# Shaping an antibody interface against ferredoxin

The starting design is an antibody Fv that sits against ferredoxin, with its heavy chain (HC) mostly on the target's loops and its light chain (LC) mostly on the neighboring helices. All structures and outcomes here are computed, not measured, so real binding may differ.

Target: MAKKENKVEKNVPGAYYVDSECIACGMCHEIAPDYFKLDDEGGTAYVAKQPDTDDAKNSCAEAMKSCPVEAIGDDGA

Starting design: VH: QVQLQESGPGLVKPSQTLSLTCSFSGFSLSTRYHAEGWIRQPSGKGLEWLAHIYYRGIKNYNPSLKSRLTISKDTSKNQVSLKITSVTAADTAVYFCAHGGNRYNAIDYWGQGTLVTVSS VL: DIQMTQSTSSLSASVGDRVTITCRASQSIYKFLNWYQQKPGKAVKLLIYYADKLQSGVPSRFSGSGSGTDYTLTISSLQQEDFATYFCQQFRWKVYTFGQGTKLEIK

Folding the sequences together gives this model.
Amino acid sequence: MAKKENKVEKNVPGAYYVDSECIACGMCHEIAPDYFKLDDEGGTAYVAKQPDTDDAKNSCAEAMKSCPVEAIGDDGA
Amino acid sequence: QVQLQESGPGLVKPSQTLSLTCSFSGFSLSTRYHAEGWIRQPSGKGLEWLAHIYYRGIKNYNPSLKSRLTISKDTSKNQVSLKITSVTAADTAVYFCAHGGNRYNAIDYWGQGTLVTVSS
Amino acid sequence: DIQMTQSTSSLSASVGDRVTITCRASQSIYKFLNWYQQKPGKAVKLLIYYADKLQSGVPSRFSGSGSGTDYTLTISSLQQEDFATYFCQQFRWKVYTFGQGTKLEIK
């Protein structure tokens, strides 16, 4: 389970966040490319935009469920 | 250059625990952005994934075998190990260790494999 | 659970032929599809990752394509050393799944 105390710095504020367990596999970016980006310098993904439509929320939820290391949380707000 | 060497018992009796170890060289398990795992192949059959462990210790198991599998990592020895409990003849296979960077969940490097036979 | 199907288990071809091997997923796998080559007595070798990216050290006659559920590996001009078994592998839902393999044999 992702821990909000371990959020990576680049996350924009909101419910979704990536924590420091992220392994930069790229899955979340491929599922929800407008919302999760890869930080080549920092070695993780991060939330670049919070979802505001039902489709965006469904895509972010799928990205969270697909994370192999459970590094994406939705309790960040 | 990354190299992987499996070590296993060769022969195991039914109902015993099968223990496998993979030793790594050319790469340190104490660094970031890697995953290690185990795949097996029964004679004349396809590849079956067993387990993976990620550099910070999160583990994923093949759901059909999860109750019998334990994967572990010893960074001081640069080794990854797998245990399979309660073995039967169905566990006879060549066992490969696996190593990859995390990107795209590909397996960059495979060991040569070690045959384990389960027989009385 | 996602199943991977390689519809052809064995394929015969001649040196110089263009060969296509296919792989189908039971659900979308977002191009998280990798191709491997297995030869007797040799370590399994990664050829293509992320559906279409060529692994370092792999000859450019190998290429991959596909998206969603349907993926292909192409060898543009088959060489003697390319006779082997080829596996696709997907990753989704924390599970690695392999296709059953396609054995490429000399005609």

Numbering runs sequentially along each chain, without an antibody numbering scheme. Binder residues carry HC or LC; all others belong to the target.

HC Y33, HC Y54, HC Y55 and HC N102 gather around target I23, while LC F32 and LC F91 meet M27. Three salt bridges join HC R56 to E21, LC R92 to E62, and LC K94 to E70.

## The helices and the P68 loop

Problem: What follows from the mutations LC Y30G and LC W93S?

Solution: Computed binding goes down. LC Y30 rests against I31 and hydrogen-bonds to E62, and LC W93 lies along K65. Neither small replacement keeps a steady contact, which probably explains the loss.

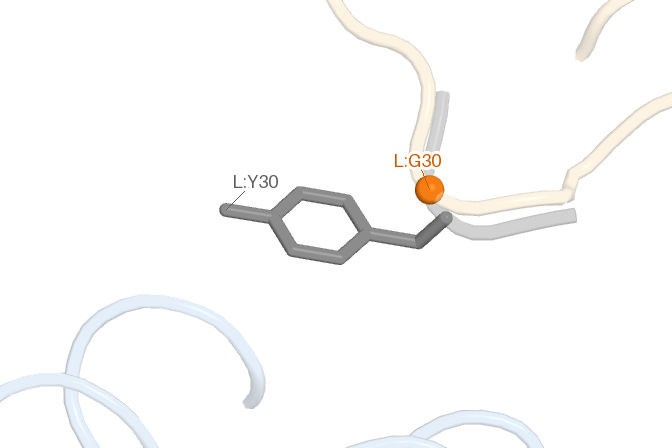
LC Y30G, with the old binder overlaid on the new pose, the old side chain gray and the new orange; target residues, blue elsewhere, are too distant to appear. The close-ups each come from a single predicted structure, whose polar contacts are dashed; the text goes by what most predictions agree on, which may be fewer bonds.

Problem: How does HC I58A with LC W93I compare with the running best?

Solution: Predicted binding is about the same, so neither mutation is kept. Alanine still reaches V69, while LC I93 only grazes K65 and S66. The tryptophan's bulk appears dispensable in this combination.

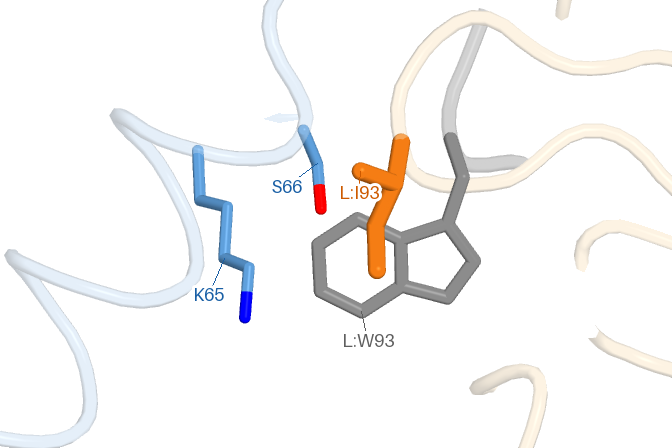
LC W93I beside target K65 and S66.

Problem: What is the effect of HC Y104W with LC K94L?

Solution: The predicted effect is negative. HC W104 moves its backbone hydrogen bond from C25 to I23 and meets A24 and D40. LC L94 trades the E70 salt bridge for packing against C25, M27 and P68. The pose shifts, HC N102 loses I23, and HC I58 loses V69. The new packing apparently cannot repay these losses.

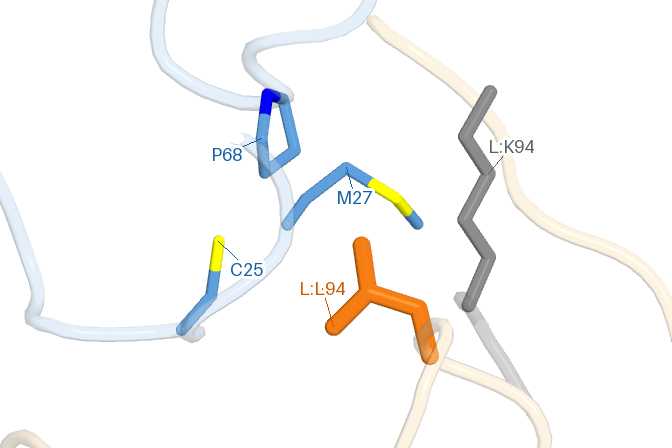
LC K94L with target C25, M27 and P68, the old binder overlaid on the new pose.

Problem: How does LC F32H fare alone?

Solution: This variant is a far poorer predicted binder. Phenylalanine covers G26, M27 and E30, a patch that may suit a smaller, more polar ring badly. The variant cannot be placed reliably, so its contacts are unknown.

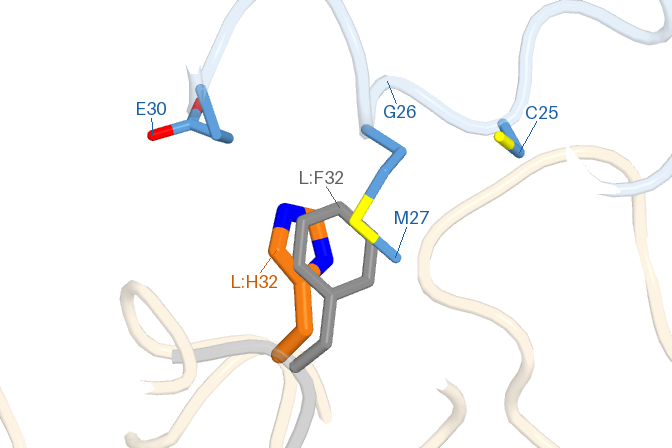
LC F32H overlaid on the earlier pose, near target C25, G26, M27 and E30.

## Around I23 and M27

Problem: What does HC Y55H do?

Solution: Computed binding hardly moves, and the starting design remains the running best. Histidine gives up the tyrosine's contact with I23, and HC N102 loses its hydrogen bond there. The contacts do not explain why this is tolerated.

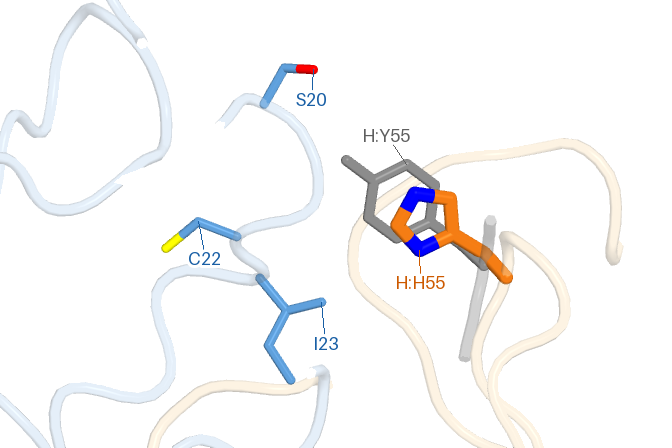
HC Y55H near target S20, C22 and I23.

Problem: What comes of pairing HC R56H with LC Y30W?

Solution: The predicted effect is neutral, and the pair is not retained. Histidine replaces the E21 salt bridge with a hydrogen bond to that residue's backbone and also touches V69. Tryptophan keeps I31 but loses the E62 hydrogen bond. New contacts, including HC Y104 with E30, may balance the losses.

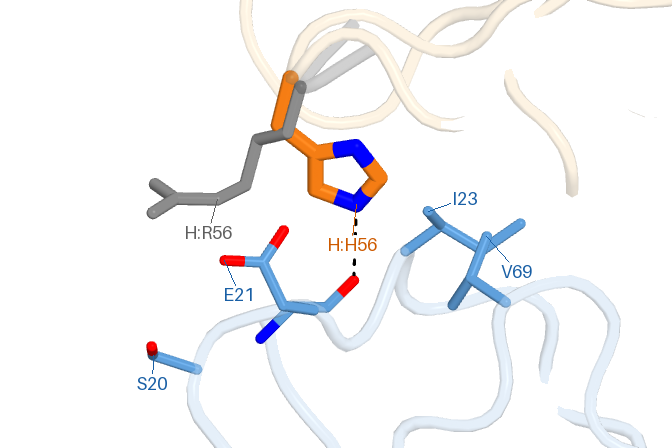
HC R56H with target S20, E21, I23 and V69.

Problem: How does the design respond to LC F91L?

Solution: It is expected to bind about as well, and phenylalanine stays. The ring contacts M27 and P68, whereas leucine merely brushes M27, suggesting that this packing contributes little.

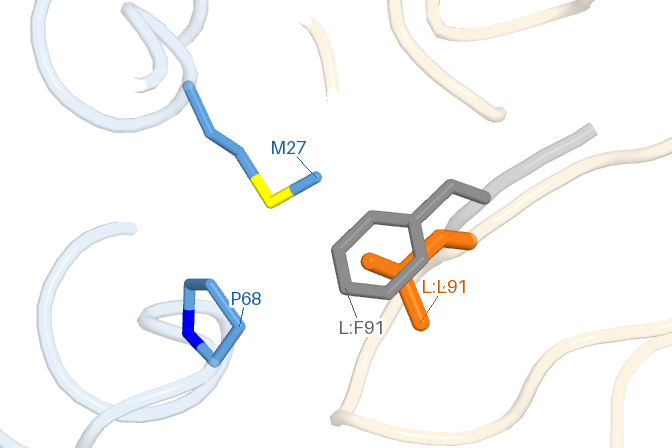
LC F91L beside target M27 and P68.

Problem: What happens with HC Y33W, LC W93L and LC V95P together?

Solution: Computed binding goes up, making this the running best. HC W33 stays against G43 but loses the tyrosine's hydrogen bond there and its I23 contact. LC L93 still meets K65, and neither LC V95 nor LC P95 steadily touches the target.

The pose shifts, and HC R56 and HC N102 gain hydrogen bonds to the backbone of C22 and A24, respectively. These may help, but no single mutation can take the credit.

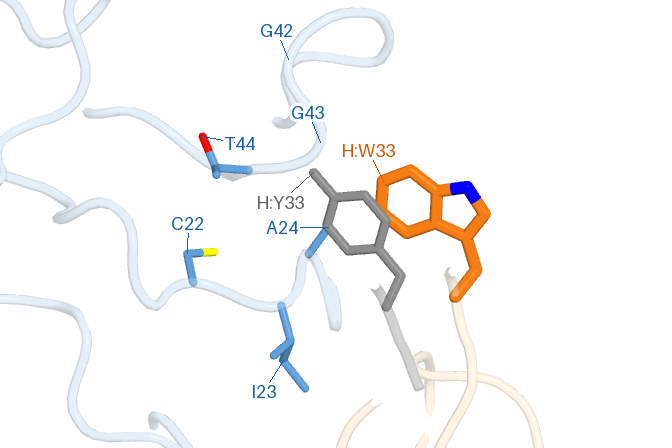
HC Y33W with target C22, I23, A24, G42, G43 and T44.

Problem: On this background, what do HC R103Y and LC Y30R do?

Solution: The variant is expected to be a much weaker binder. HC R103 lies against C25, while tyrosine meets A24 instead. LC R30 keeps contact with E62 and adds I31, but forms no salt bridge. The pose also shifts. Losing the HC arginine's charge may matter on this acidic target, though the pair leaves that unproven.

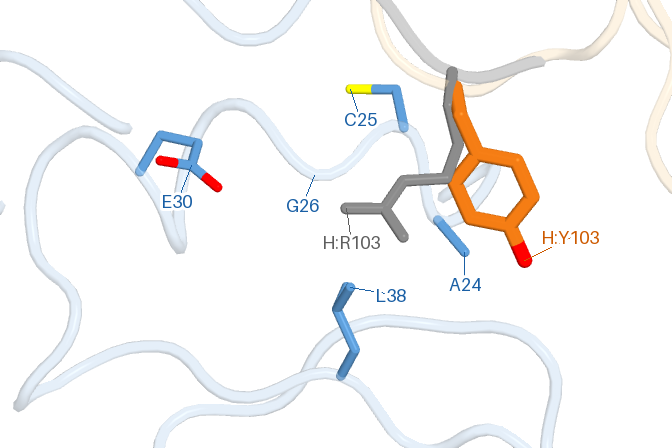
HC R103Y near target A24, C25, G26, E30 and L38.

Problem: What does HC I58A do by itself?

Solution: It gives a better predicted binder and is carried forward. Alanine keeps V69 and releases E21. HC Y55 gains a hydrogen bond to the I23 backbone, HC N60 settles against P68, and the LC R92 backbone bonds to S66. Less bulk may let the neighbors seat better. The earlier neutral result came with LC W93I and a different background, so the benefit may depend on context.

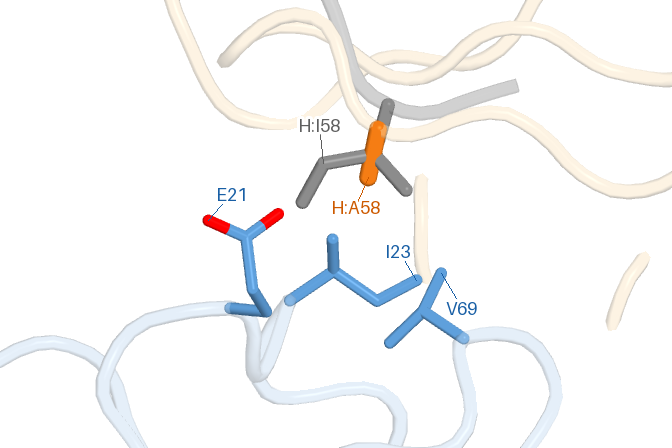
HC I58A with target E21, I23 and V69.

Problem: How do HC W33V, HC R56V and LC Y30W fare together?

Solution: Computed binding falls sharply. HC V33 no longer reaches G43, and HC V56 loses the hydrogen bond to the C22 backbone, only skimming I23. LC W30 exchanges a faint E62 contact for I31. HC Y55 also loses I23, and HC N102 its bond to A24. Since LC Y30W appeared in a neutral variant, the short valines are the likelier cause.

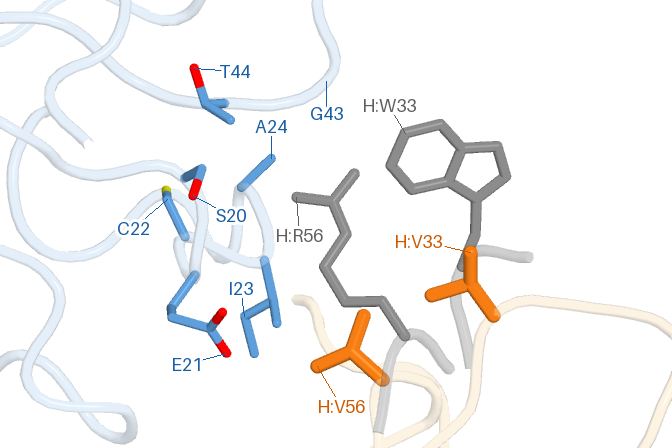
HC R56V and HC W33V near target S20 through A24, G43 and T44.

Problem: What results from HC Y55A with HC Y104F?

Solution: The predicted effect is strongly negative. Alanine loses both packing and hydrogen bonding at I23, while HC F104 remains as marginal at C25 as the tyrosine. Bonds to A24 and S66 also disappear. The HC Y55 loss looks more important, although histidine was tolerated earlier, perhaps because it kept a ring or because the tyrosine's hydrogen bond had not yet formed.

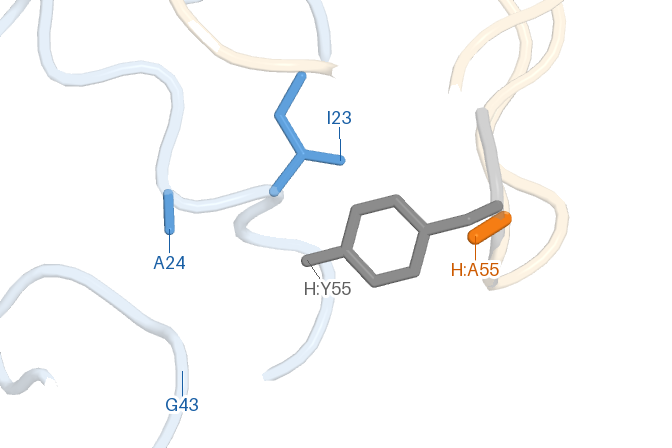
HC Y55A beside target I23, A24 and G43.

## E62 and the loops around V69 and C25

Problem: What is the outcome of LC Y30K with LC R92L?

Solution: The variant is expected to be a stronger binder and becomes the running best. The E62 salt bridge passes from LC R92 to LC K30, where tyrosine made only slight contact. LC L92 keeps the S66 hydrogen bond, which uses its backbone. The charge may be better placed this way, but neither mutation is tested alone.

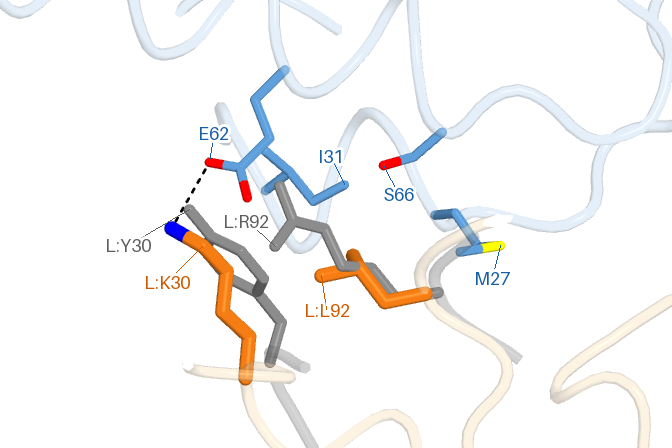
LC R92L and LC Y30K with target M27, I31, E62 and S66.

Problem: What does HC Y54M change?

Solution: Computed binding drops steeply. Tyrosine spans I23 and V69, and flexible methionine may be a poor substitute for a flat ring between these nonpolar residues. The variant's pose is too uncertain to confirm this.

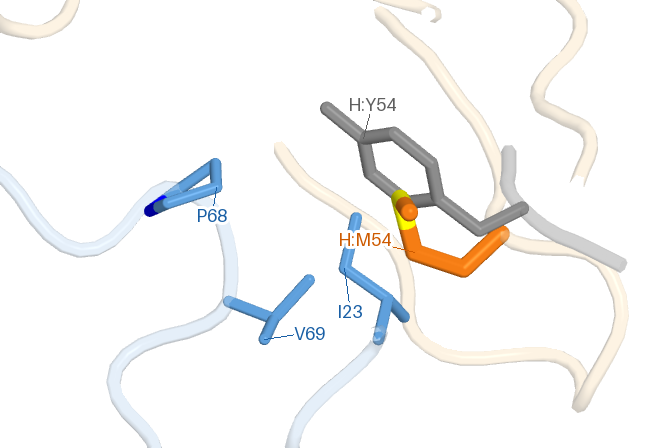
HC Y54M overlaid on the earlier pose, near target I23, P68 and V69.

Problem: How does LC K94Y compare?

Solution: It is a much poorer predicted binder. Lysine lies against P68, hydrogen-bonds to its backbone and forms a salt bridge with E70. Tyrosine offers only a hydrogen bond to E70. Together with the earlier leucine variant, this suggests that the site favors a long, positive side chain.

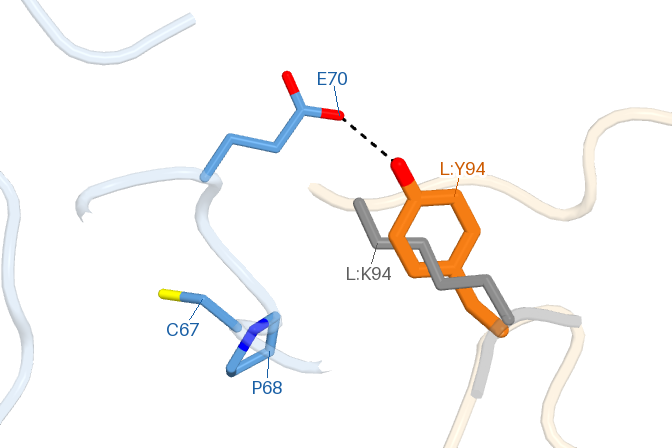
LC K94Y beside target C67, P68 and E70.

Problem: What follows from HC R103F with the reversion LC P95V?

Solution: Predicted binding is far weaker. Phenylalanine only brushes A24 and C25, where arginine rested against C25, and LC V95, like the proline, has no steady contact. HC Y55 and HC R56 lose hydrogen bonds to I23 and G43, respectively. Both aromatic replacements of HC R103 accompany large losses, but here removing proline could also loosen the LC loop.

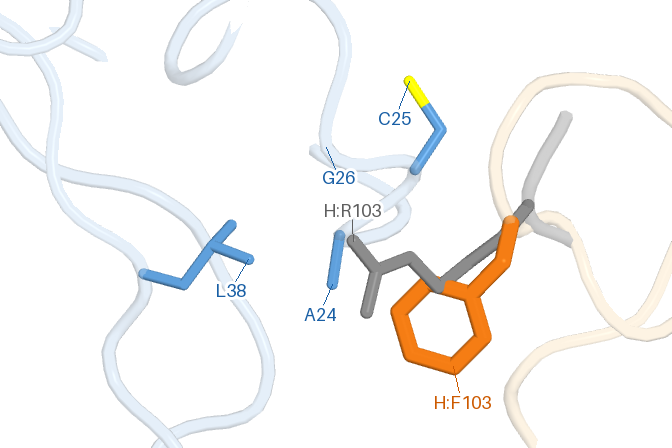
HC R103F near target A24, C25, G26 and L38.

## The whole interface

The overall best carries HC Y33W, HC I58A, LC Y30K, LC R92L, LC W93L and LC V95P. It is a far better predicted binder than the start, with a confidently modelled interface.

Final design: VH: QVQLQESGPGLVKPSQTLSLTCSFSGFSLSTRWHAEGWIRQPSGKGLEWLAHIYYRGAKNYNPSLKSRLTISKDTSKNQVSLKITSVTAADTAVYFCAHGGNRYNAIDYWGQGTLVTVSS VL: DIQMTQSTSSLSASVGDRVTITCRASQSIKKFLNWYQQKPGKAVKLLIYYADKLQSGVPSRFSGSGSGTDYTLTISSLQQEDFATYFCQQFLLKPYTFGQGTKLEIK

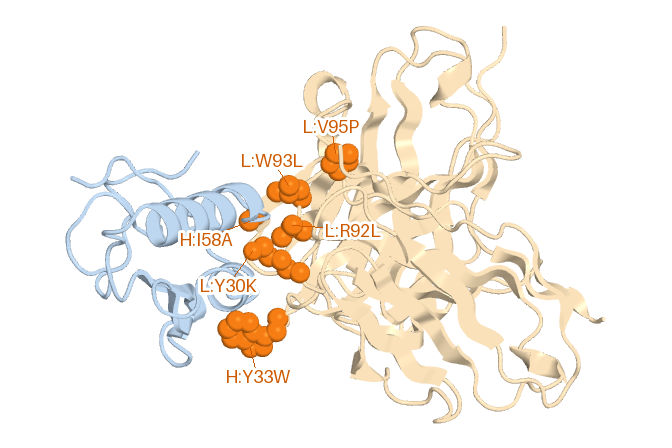
The final complex, with the target pale blue, the binder pale orange and the changed side chains as orange spheres.

The predictions favor aromatic rings at HC Y54, across I23 and V69, and at LC F32, against the M27 helix. They also favor positive partners for the glutamates: LC K94 for E70 and, alongside LC L92, LC K30 for E62. A small side chain, HC A58, suits V69. With less certainty, they favor keeping HC Y55, HC R56 and HC N102 hydrogen-bonded to the backbone from C22 to A24, with bulky HC W33 at G43 and arginine HC R103 at C25.

The changes to avoid are those expected to weaken binding: replacing the HC Y54 ring with a flexible chain, making LC F32 polar, removing the charge of LC K94, or shrinking several contacting side chains until they no longer reach the target.